# Fitting a minibinder to a greasy helix with charged edges

How do you cover a patch of oily side chains when its neighbors are charged? That is the problem at this site on proline dehydrogenase from an unclassified Streptomyces. A target helix displays methionine, leucine and valine among arginines and acids, so a binder has to bury hydrocarbon while leaving the polar groups with partners or water.

Here a script makes substitutions in a three-helix minibinder, and each mutant is built on, and compared with, the current lead. All structures and binding effects are computed predictions, not measurements.

The target sequence, possibly one domain of the enzyme: MNLTTTAAICSSTGVLAAAVVTLRHNRRVFAWNRRNRLTDDAAKDLDDVDRYLKDVHELLCRFAQKPSTAADLGPLRTLRHVIEGYAGRPGVLRTELQDIVARCDAYLGTALKSPVSGPRSDLMVAAMEQEQARTRLAASVSGAQQRVRTLRRP

The starting binder: NEKFEEFRESAKEFLEEFFEENDDDEPDEEDFIKAQKFFRELKKEYKDVDKEEIYEYLKEIFKA

Computed backbone of the complex, before any changes:
Amino acid sequence: MNLTTTAAICSSTGVLAAAVVTLRHNRRVFAWNRRNRLTDDAAKDLDDVDRYLKDVHELLCRFAQKPSTAADLGPLRTLRHVIEGYAGRPGVLRTELQDIVARCDAYLGTALKSPVSGPRSDLMVAAMEQEQARTRLAASVSGAQQRVRTLRRP
Amino acid sequence: NEKFEEFRESAKEFLEEFFEENDDDEPDEEDFIKAQKFFRELKKEYKDVDKEEIYEYLKEIFKA
Repeated sequence: MNLTTTAAICSSTGVLAAAVVTLRHNRRVFAWNRRNRLTDDAAKDLDDVDRYLKDVHELLCRFAQKPSTAADLGPLRTLRHVIEGYAGRPGVLRTELQDIVARCDAYLGTALKSPVSGPRSDLMVAAMEQEQARTRLAASVSGAQQRVRTLRRP
Repeated sequence: NEKFEEFRESAKEFLEEFFEENDDDEPDEEDFIKAQKFFRELKKEYKDVDKEEIYEYLKEIFKA
């Protein structure tokens, strides 16, 4: 085995390897900086969405305690419009937020227009339709909240 | 299946009693809430039954 030949090969390879390592390092630093900025914006969006999901959840707990009329649902209508704004943007929760908007609309459609009256069979159907729409919406909100928690884990 | 049959029997007994006791009375907000709470409790009691099947069955009973 010739040690002189090995040393010559290592010298030429060392110069080329240093250049490649330098170029890879610079590309890593630039990619890392871009990723950090995108991560910060995504984290802010997740924080905002998490807050609105908590607000919807709290409203749904209150709605479980009495019949919901159109007069009661203004706060939910407001949150639905805000969430629709986030659902229109590209993002990891787009599908979940679009589902929540649709289920908000379904629940809003169950609102009583006037005091409870009429046949008991119509009352039971209306009560069950409103409760089922609340349950469906609550499930979608809970699912989205779980996705937010998963996305925040280190 | 057996879980859905148990659910159907339990729901039927409650609804027959509810309608027989109050058949002639005008319903009010208390009756509306009672119906919602019954539906909520029934879903909790029969978690193994599909919630959409529970809803559809009860809807059919009320239409009849």

The binder has 64 residues, so higher numbers always belong to the target. Other residues are the binder's unless marked as the target's.

## N22Y/K51L/E52Y/Y55L

Would swapping the starting design for N22Y/K51L/E52Y/Y55L improve predicted binding? No, it's a lateral change, and the start remains the current lead.

Y52 gives up the glutamate's salt bridge to target R136 and hydrogen bond to Q132. Meanwhile, L51 packs against M128 and Q132, L55 covers V125 and M128, and Y22 keeps a backbone hydrogen bond to R120. New hydrophobic contact may offset the polar losses.

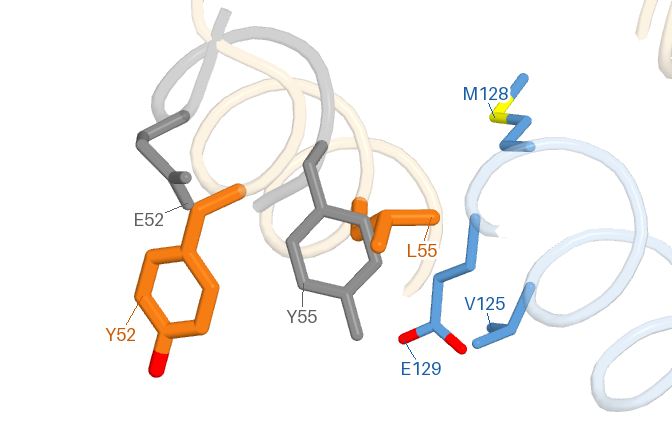
Y55L and E52Y near target V125, M128 and E129, with the old binder overlaid on the new pose, old side chains gray, new ones orange and target residues blue. Each close-up shows one of several predicted models, with close polar atoms joined by dashes; only those that persist from model to model count as bonds in the text.

## K51E/K63Y

Would one expect K51E/K63Y to bind less well than the current lead? No, better binding is expected, and both substitutions carry forward.

K51 only grazes target Q132, whereas the oppositely charged E51 forms a salt bridge with R136. Y63 replaces an unengaged lysine, rests against S121 and V125, and hydrogen-bonds to D122. Tyrosine's ring and hydroxyl suit this mixed surface, though either substitution could be responsible for the gain.

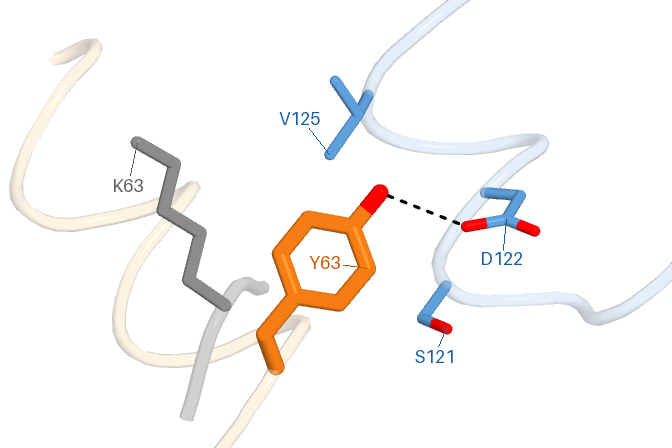
K63Y beside target S121, D122 and V125.

## K43L

Does K43L loosen the binder's modelled hold? No, the hold is about the same, and the lysine stays.

K43 merely brushes target Q132 and T135, and leucine finds no lasting partner. With so little contact in the current lead, there is probably little to lose.

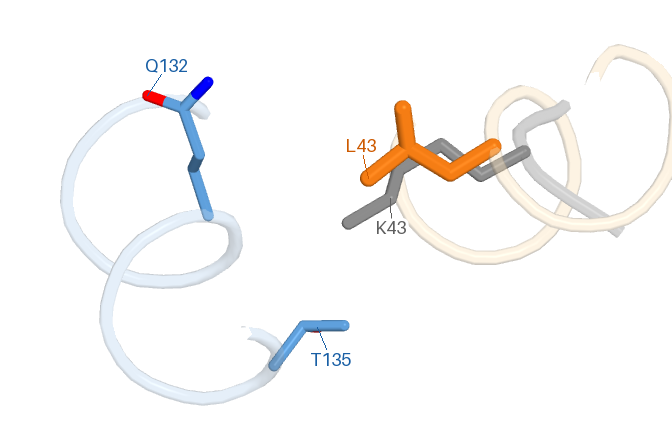
K43L near target Q132 and T135.

## E29D/F32Y/I33K/Q36K

Does E29D/F32Y/I33K/Q36K leave predicted affinity intact? No, it drops sharply, and the mutant is discarded.

In the current lead, E29, F32 and I33 all touch target P67, F32 also reaches L112 and L123, and Q36 hydrogen-bonds to Q130. Adding a hydroxyl and two positive charges around this largely nonpolar patch may be costly, but the mutant cannot be placed reliably enough to tell.

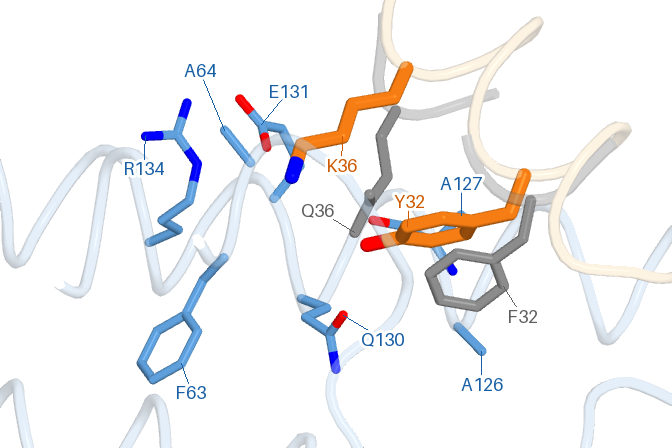
F32Y and Q36K overlaid on the earlier pose, near target A127, Q130 and E131.

## L15P/D28N/A35E/Y63F

Is L15P/D28N/A35E/Y63F predicted to make the binder stickier? No, far less sticky, so the current lead stands.

L15 and D28 make only glancing contacts, but A35 sits against target M124 and Y63 hydrogen-bonds to D122. The mutant's binding position is uncertain, leaving several suspects: proline may disrupt the first helix, glutamate may put a charge against methionine, and phenylalanine lacks the hydroxyl for D122.

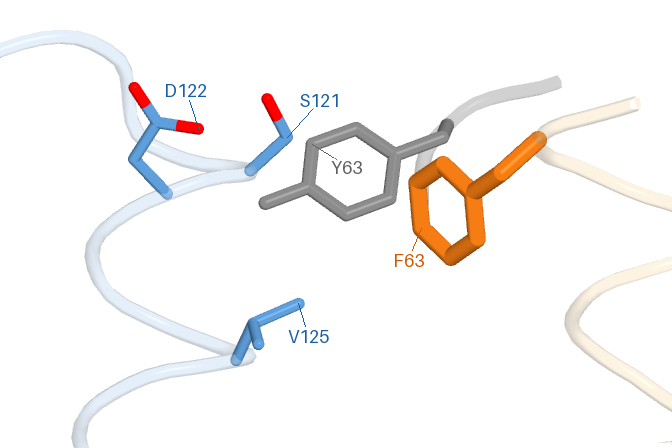
Y63F overlaid on the earlier pose, beside target S121, D122 and V125.

## L58E

Would trading the current lead for L58E improve predicted binding? No, it's a major setback, and leucine stays.

L58, in the third helix, lies against target M128. No dependable pose emerges with glutamate. A likely reason is the cost of stripping water from a carboxylate to set it against a nonpolar side chain, although the binder's own fold could also suffer.

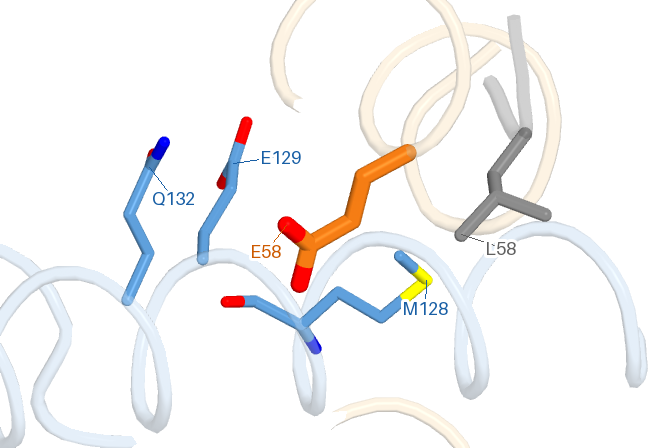
L58E overlaid on the earlier pose, near target M128, E129 and Q132.

## F38Y

Should we anticipate weaker binding from F38Y? No, comparable binding is anticipated, and the current lead is unchanged.

F38 just reaches target M124, while Y38 has no stable target contact. Nearby, F14 takes over from F19 in touching M124. The added hydroxyl seems too peripheral to matter much.

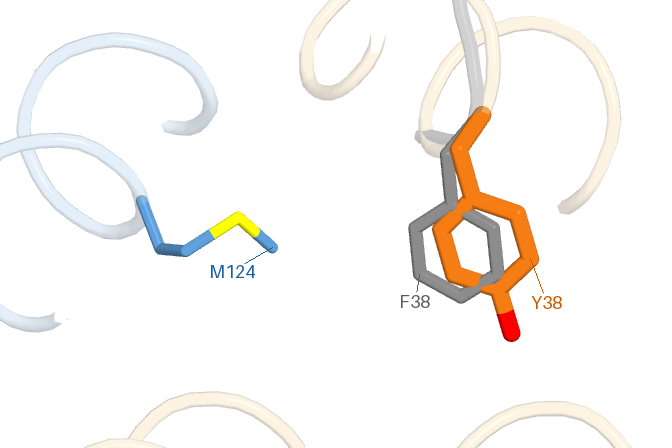
F38Y near target M124.

## F32L/I33Q/R40D/E52W

Does F32L/I33Q/R40D/E52W reduce the predicted hold on the target? Yes, greatly, and the set is dropped.

It alters F32 and I33, which cover target P67, and removes the side chains behind the salt bridges from R40 to E131 and from E52 to R136. D40 might also repel E131. Without a trustworthy pose or separate mutants, the blame cannot be divided.

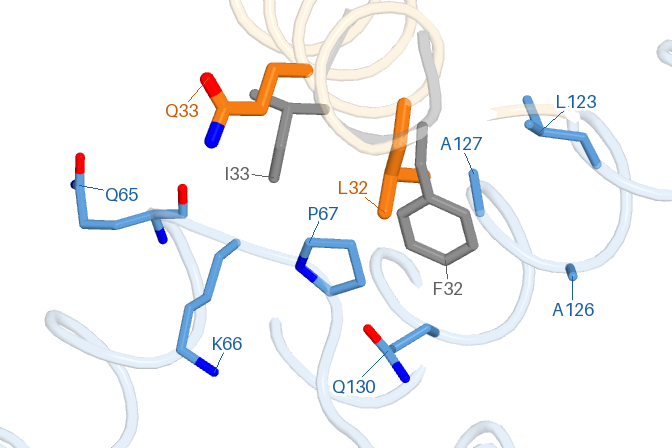
F32L and I33Q overlaid on the earlier pose, near target K66, P67 and L123.

## F19V/K43R

Does computed affinity survive F19V/K43R? Yes, it is essentially intact, though neither substitution is kept.

The small V19 loses phenylalanine's contacts with target R120 and M124, but F14 picks up M124. R43 turns a faint contact with T135 into a hydrogen bond. These changes may balance, or each may simply count for little.

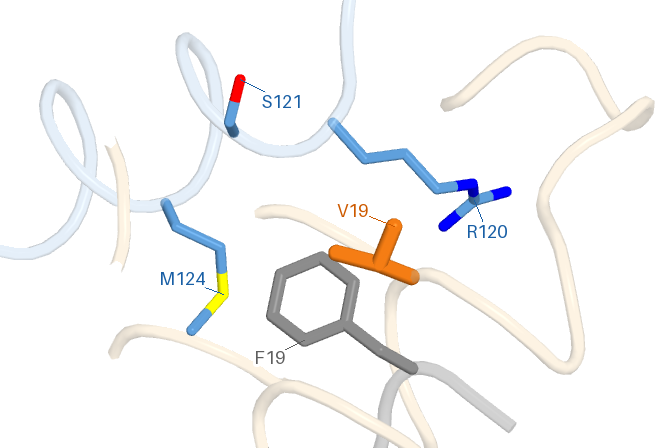
F19V near target R120, S121 and M124.

## E29K/F62Y

Does E29K/F62Y make the modelled binder stickier? No, less sticky, so it is set aside.

E29 rests on target P67, which K29 only skims. Y62 keeps the phenylalanine's contacts with M124 and M128 but loses V125, and the salt bridge from E51 to R136 disappears. A hydroxyl may fit this oily spot poorly, though the charge reversal could matter too.

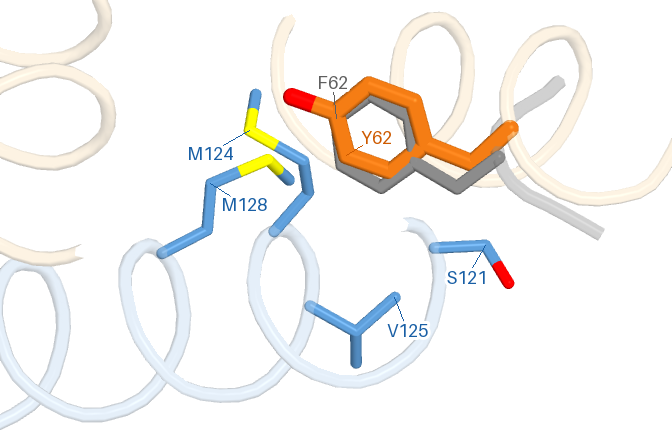
F62Y among target S121, M124, V125 and M128.

## K43P/Y63F

Would switching to K43P/Y63F improve predicted binding? No, it's a setback, and the current lead stays.

F63 still touches target V125 but loses S121 and the hydrogen bond to D122. P43 forfeits only faint contacts, yet proline can distort a helix. Y55 also lets go of E129. Both the missing hydroxyl and a strained backbone are plausible causes.

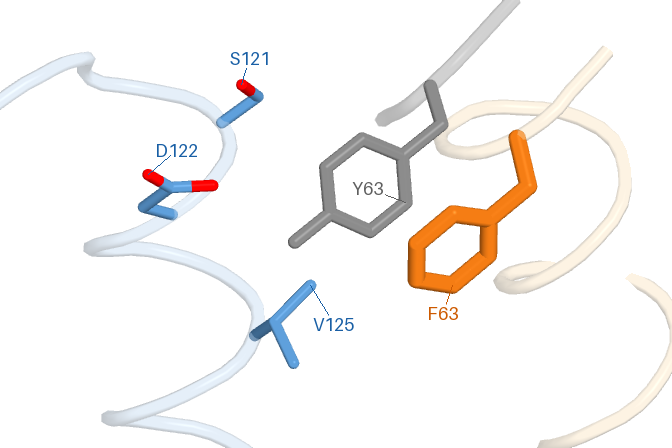
Y63F beside target S121, D122 and V125.

## F62I

Would one anticipate poorer binding from F62I? No, better binding is anticipated, and it becomes the current lead.

Isoleucine keeps the ring's contacts with target M124, V125 and M128 and adds S121. K59 now reaches V125 and K43 hydrogen-bonds to Q132, although E51 loses its salt bridge. The compact, branched side chain may let the third helix settle more snugly.

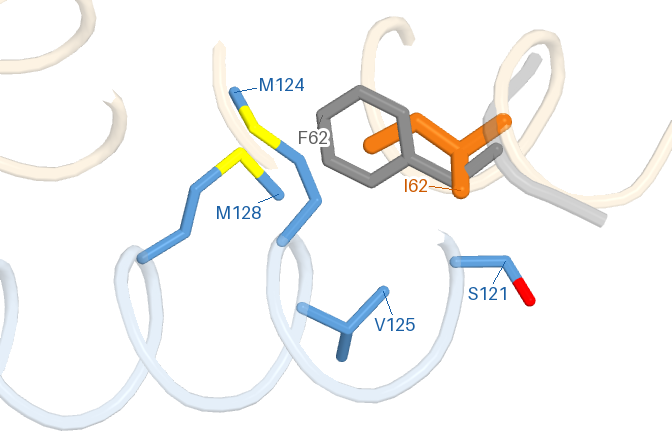
F62I among target S121, M124, V125 and M128.

## Q36Y/F39Y

Does Q36Y/F39Y weaken the computed grip? No, the grip becomes firmer, and both tyrosines carry forward.

Q36 touches target A127 and E131 and hydrogen-bonds to Q130. Y36 lies against P67, Q130 and E131, with hydrogen bonds to E131 and the backbone of target F63. Y39 retains M128 and E131 but loses Q132. The way Y36 links two target segments is an appealing explanation, but it is not tested alone.

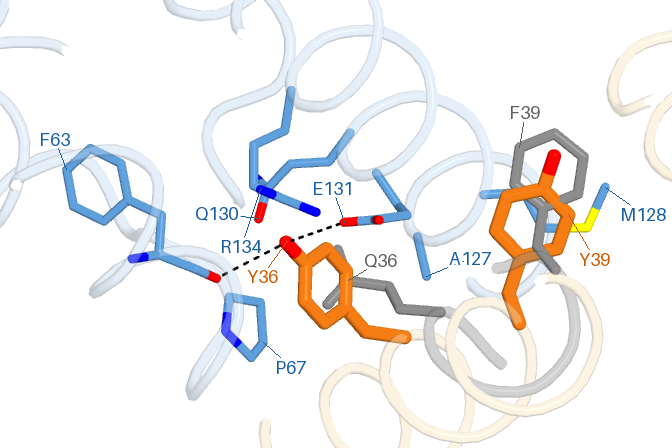
Q36Y and F39Y near target F63, P67, M128, Q130 and E131.

## F32I/K59R

Does F32I/K59R preserve predicted affinity? No, affinity falls steeply, and the pair is rejected.

F32 spans target P67, L112, L123, A126, A127 and Q130, while I32 reaches only P67 and L123. F14 and F18 also come off M124. Since R59 grazes V125 and M128 just as lysine does, the lost packing looks the likelier cause.

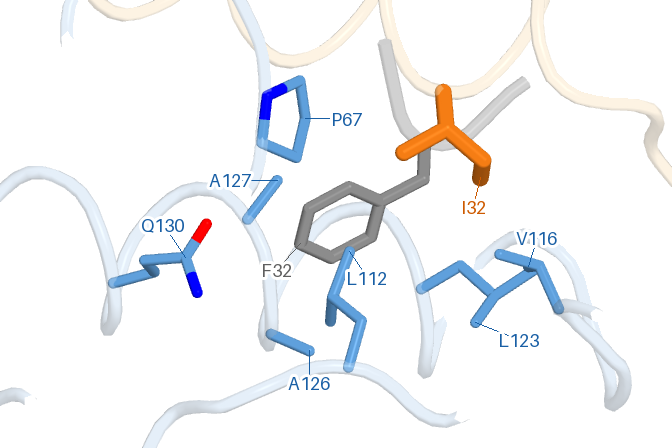
F32I near target P67, L112, L123 and A127.

## F32L/Y55Q

Is F32L/Y55Q expected to be stickier? No, much less sticky, and the current lead holds.

L32 keeps target P67, L112 and L123 but loses the ring's reach to A126, A127 and Q130. Q55 still touches M128 and Q132, trading tyrosine's hydrogen bond to E129 for one to the M128 backbone. Removing both rings may leave the interface underfilled.

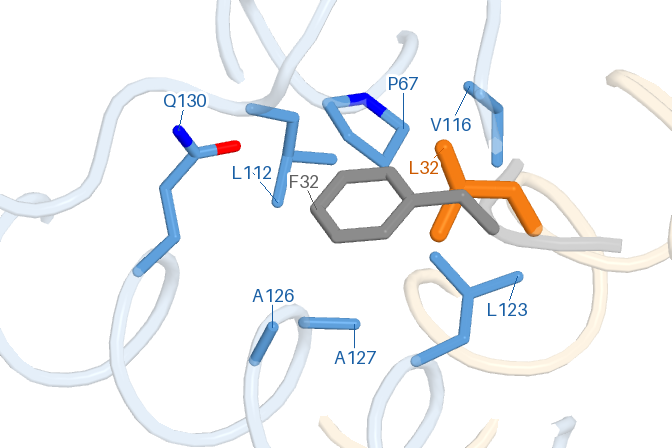
F32L near target P67, L112, L123 and Q130.

## E52F/L58M

Would adopting E52F/L58M improve modelled binding? No, it's a large setback, and neither is adopted.

Phenylalanine cannot reproduce E52's hydrogen bond to target Q132 or its salt bridge to R136. Methionine is nonpolar but more flexible than the leucine that meets M128. Either change could hurt, and the mutant's pose is too uncertain to say which.

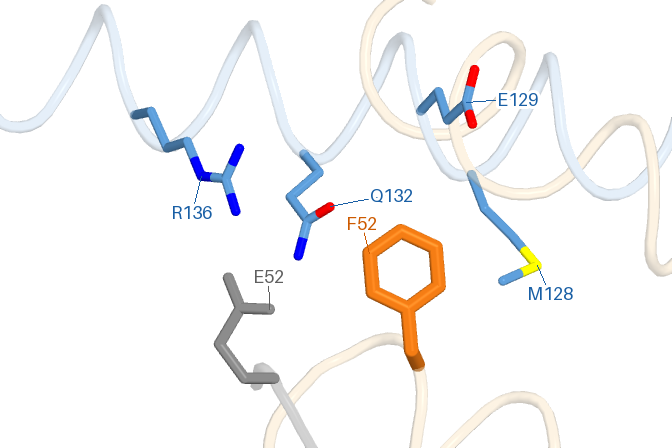
E52F overlaid on the earlier pose, near target M128, Q132 and R136.

## P27L/F32L/I33T/A35F

Should we expect P27L/F32L/I33T/A35F to bind less well? No, better binding is expected, and all four join the current lead.

L27 keeps target R120 and exchanges L123 for M124. L32 covers less than phenylalanine, holding P67 and L123 while adding M124. T33 touches K66 where isoleucine touched P67, and F35 extends alanine's M124 contact to M128. The backbones of D24 and D25 gain hydrogen bonds to R120.

F32L also appears in two much poorer mutants, so context seems to matter. Here, extra bulk around the target's methionines may compensate for the missing ring.

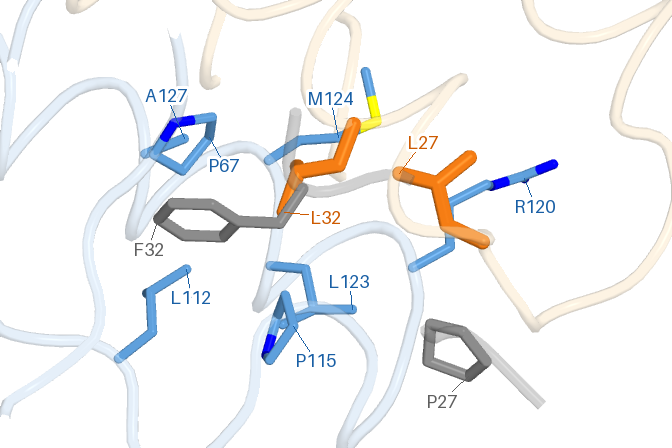
F32L and P27L near target P67, R120, L123 and M124.

## E29V/T33L

Does E29V/T33L lessen the predicted hold? No, it is essentially unaffected, and the current lead remains.

V29 exchanges a salt bridge to target K66 and contact with P115 for contact with V116. L33 leans on K66 as threonine does. This edge appears to accept either polar or nonpolar side chains.

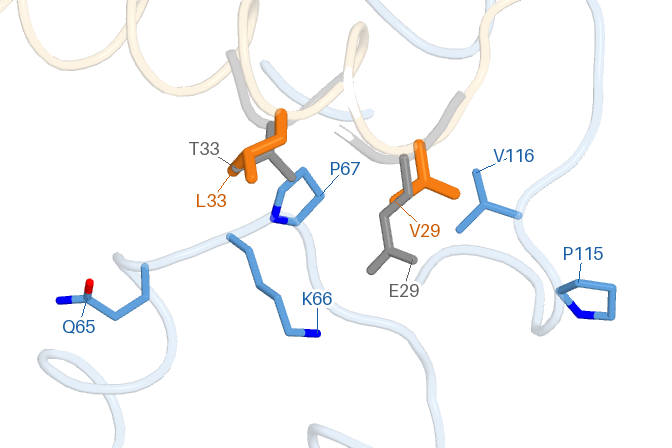
T33L and E29V near target K66, P115 and V116.

## D28H/R40F/L58R/I62Q

Does D28H/R40F/L58R/I62Q leave computed affinity intact? No, it drops a long way, and the mutant is discarded.

F40 loses arginine's salt bridge to E131 and hydrogen bond to the backbone of target A64. R58 puts a charged side chain against M128, and Q62 keeps only V125 from isoleucine's broad footprint. Position 28 stays marginal. The likely trouble is mismatched chemistry, with a ring at a polar site and polar groups at oily ones.

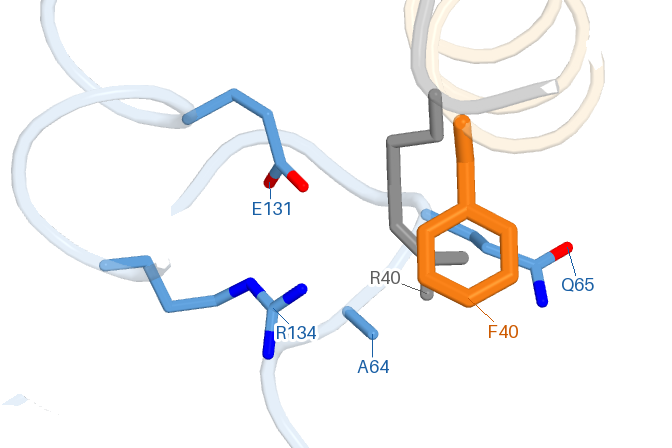
R40F near target A64, Q65, E131 and R134.

## The resulting design

The best design overall combines P27L/F32L/I33T/A35F/Q36Y/F39Y/K51E/F62I/K63Y. It is predicted to bind far better than the start, and its interface is modelled with confidence.

Its sequence: NEKFEEFRESAKEFLEEFFEENDDDELDEEDLTKFYKFYRELKKEYKDVDEEEIYEYLKEIIYA

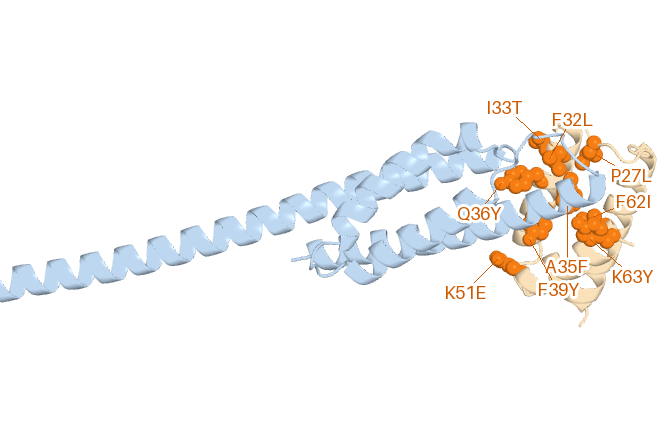
The final complex, with the target pale blue, the binder pale orange and side chains that differ from the start as orange spheres.

## What this target wants

The predictions favor hydrophobic cover over target M124, V125 and M128. F18, F19, L27, L32, F35, L58 and I62 supply it, helped by the rings of Y39 and Y55. Shape matters as well as size: isoleucine outperforms phenylalanine at 62, the only gain traced to a single substitution.

Around that center, they favor matched polar partners. R40 pairs with target E131 and E52 with R136, while the binder's loop backbone holds R120. Tyrosines suit the boundary, where Y36, Y55 and Y63 combine packing with hydrogen bonds to E131, E129 and D122, respectively. Positions 38 and 43 look more forgiving, as do 29 and 33 in the final design.

The clearest thing to avoid is a charge at 58. Mutants with several substitutions also argue, less directly, against polar side chains at 62, prolines within helices, and losing R40 or the Y63 hydroxyl. Shrinking F32 is favored only in the mutant that also adds hydrophobic bulk at 27 and 35, so those positions are best designed together.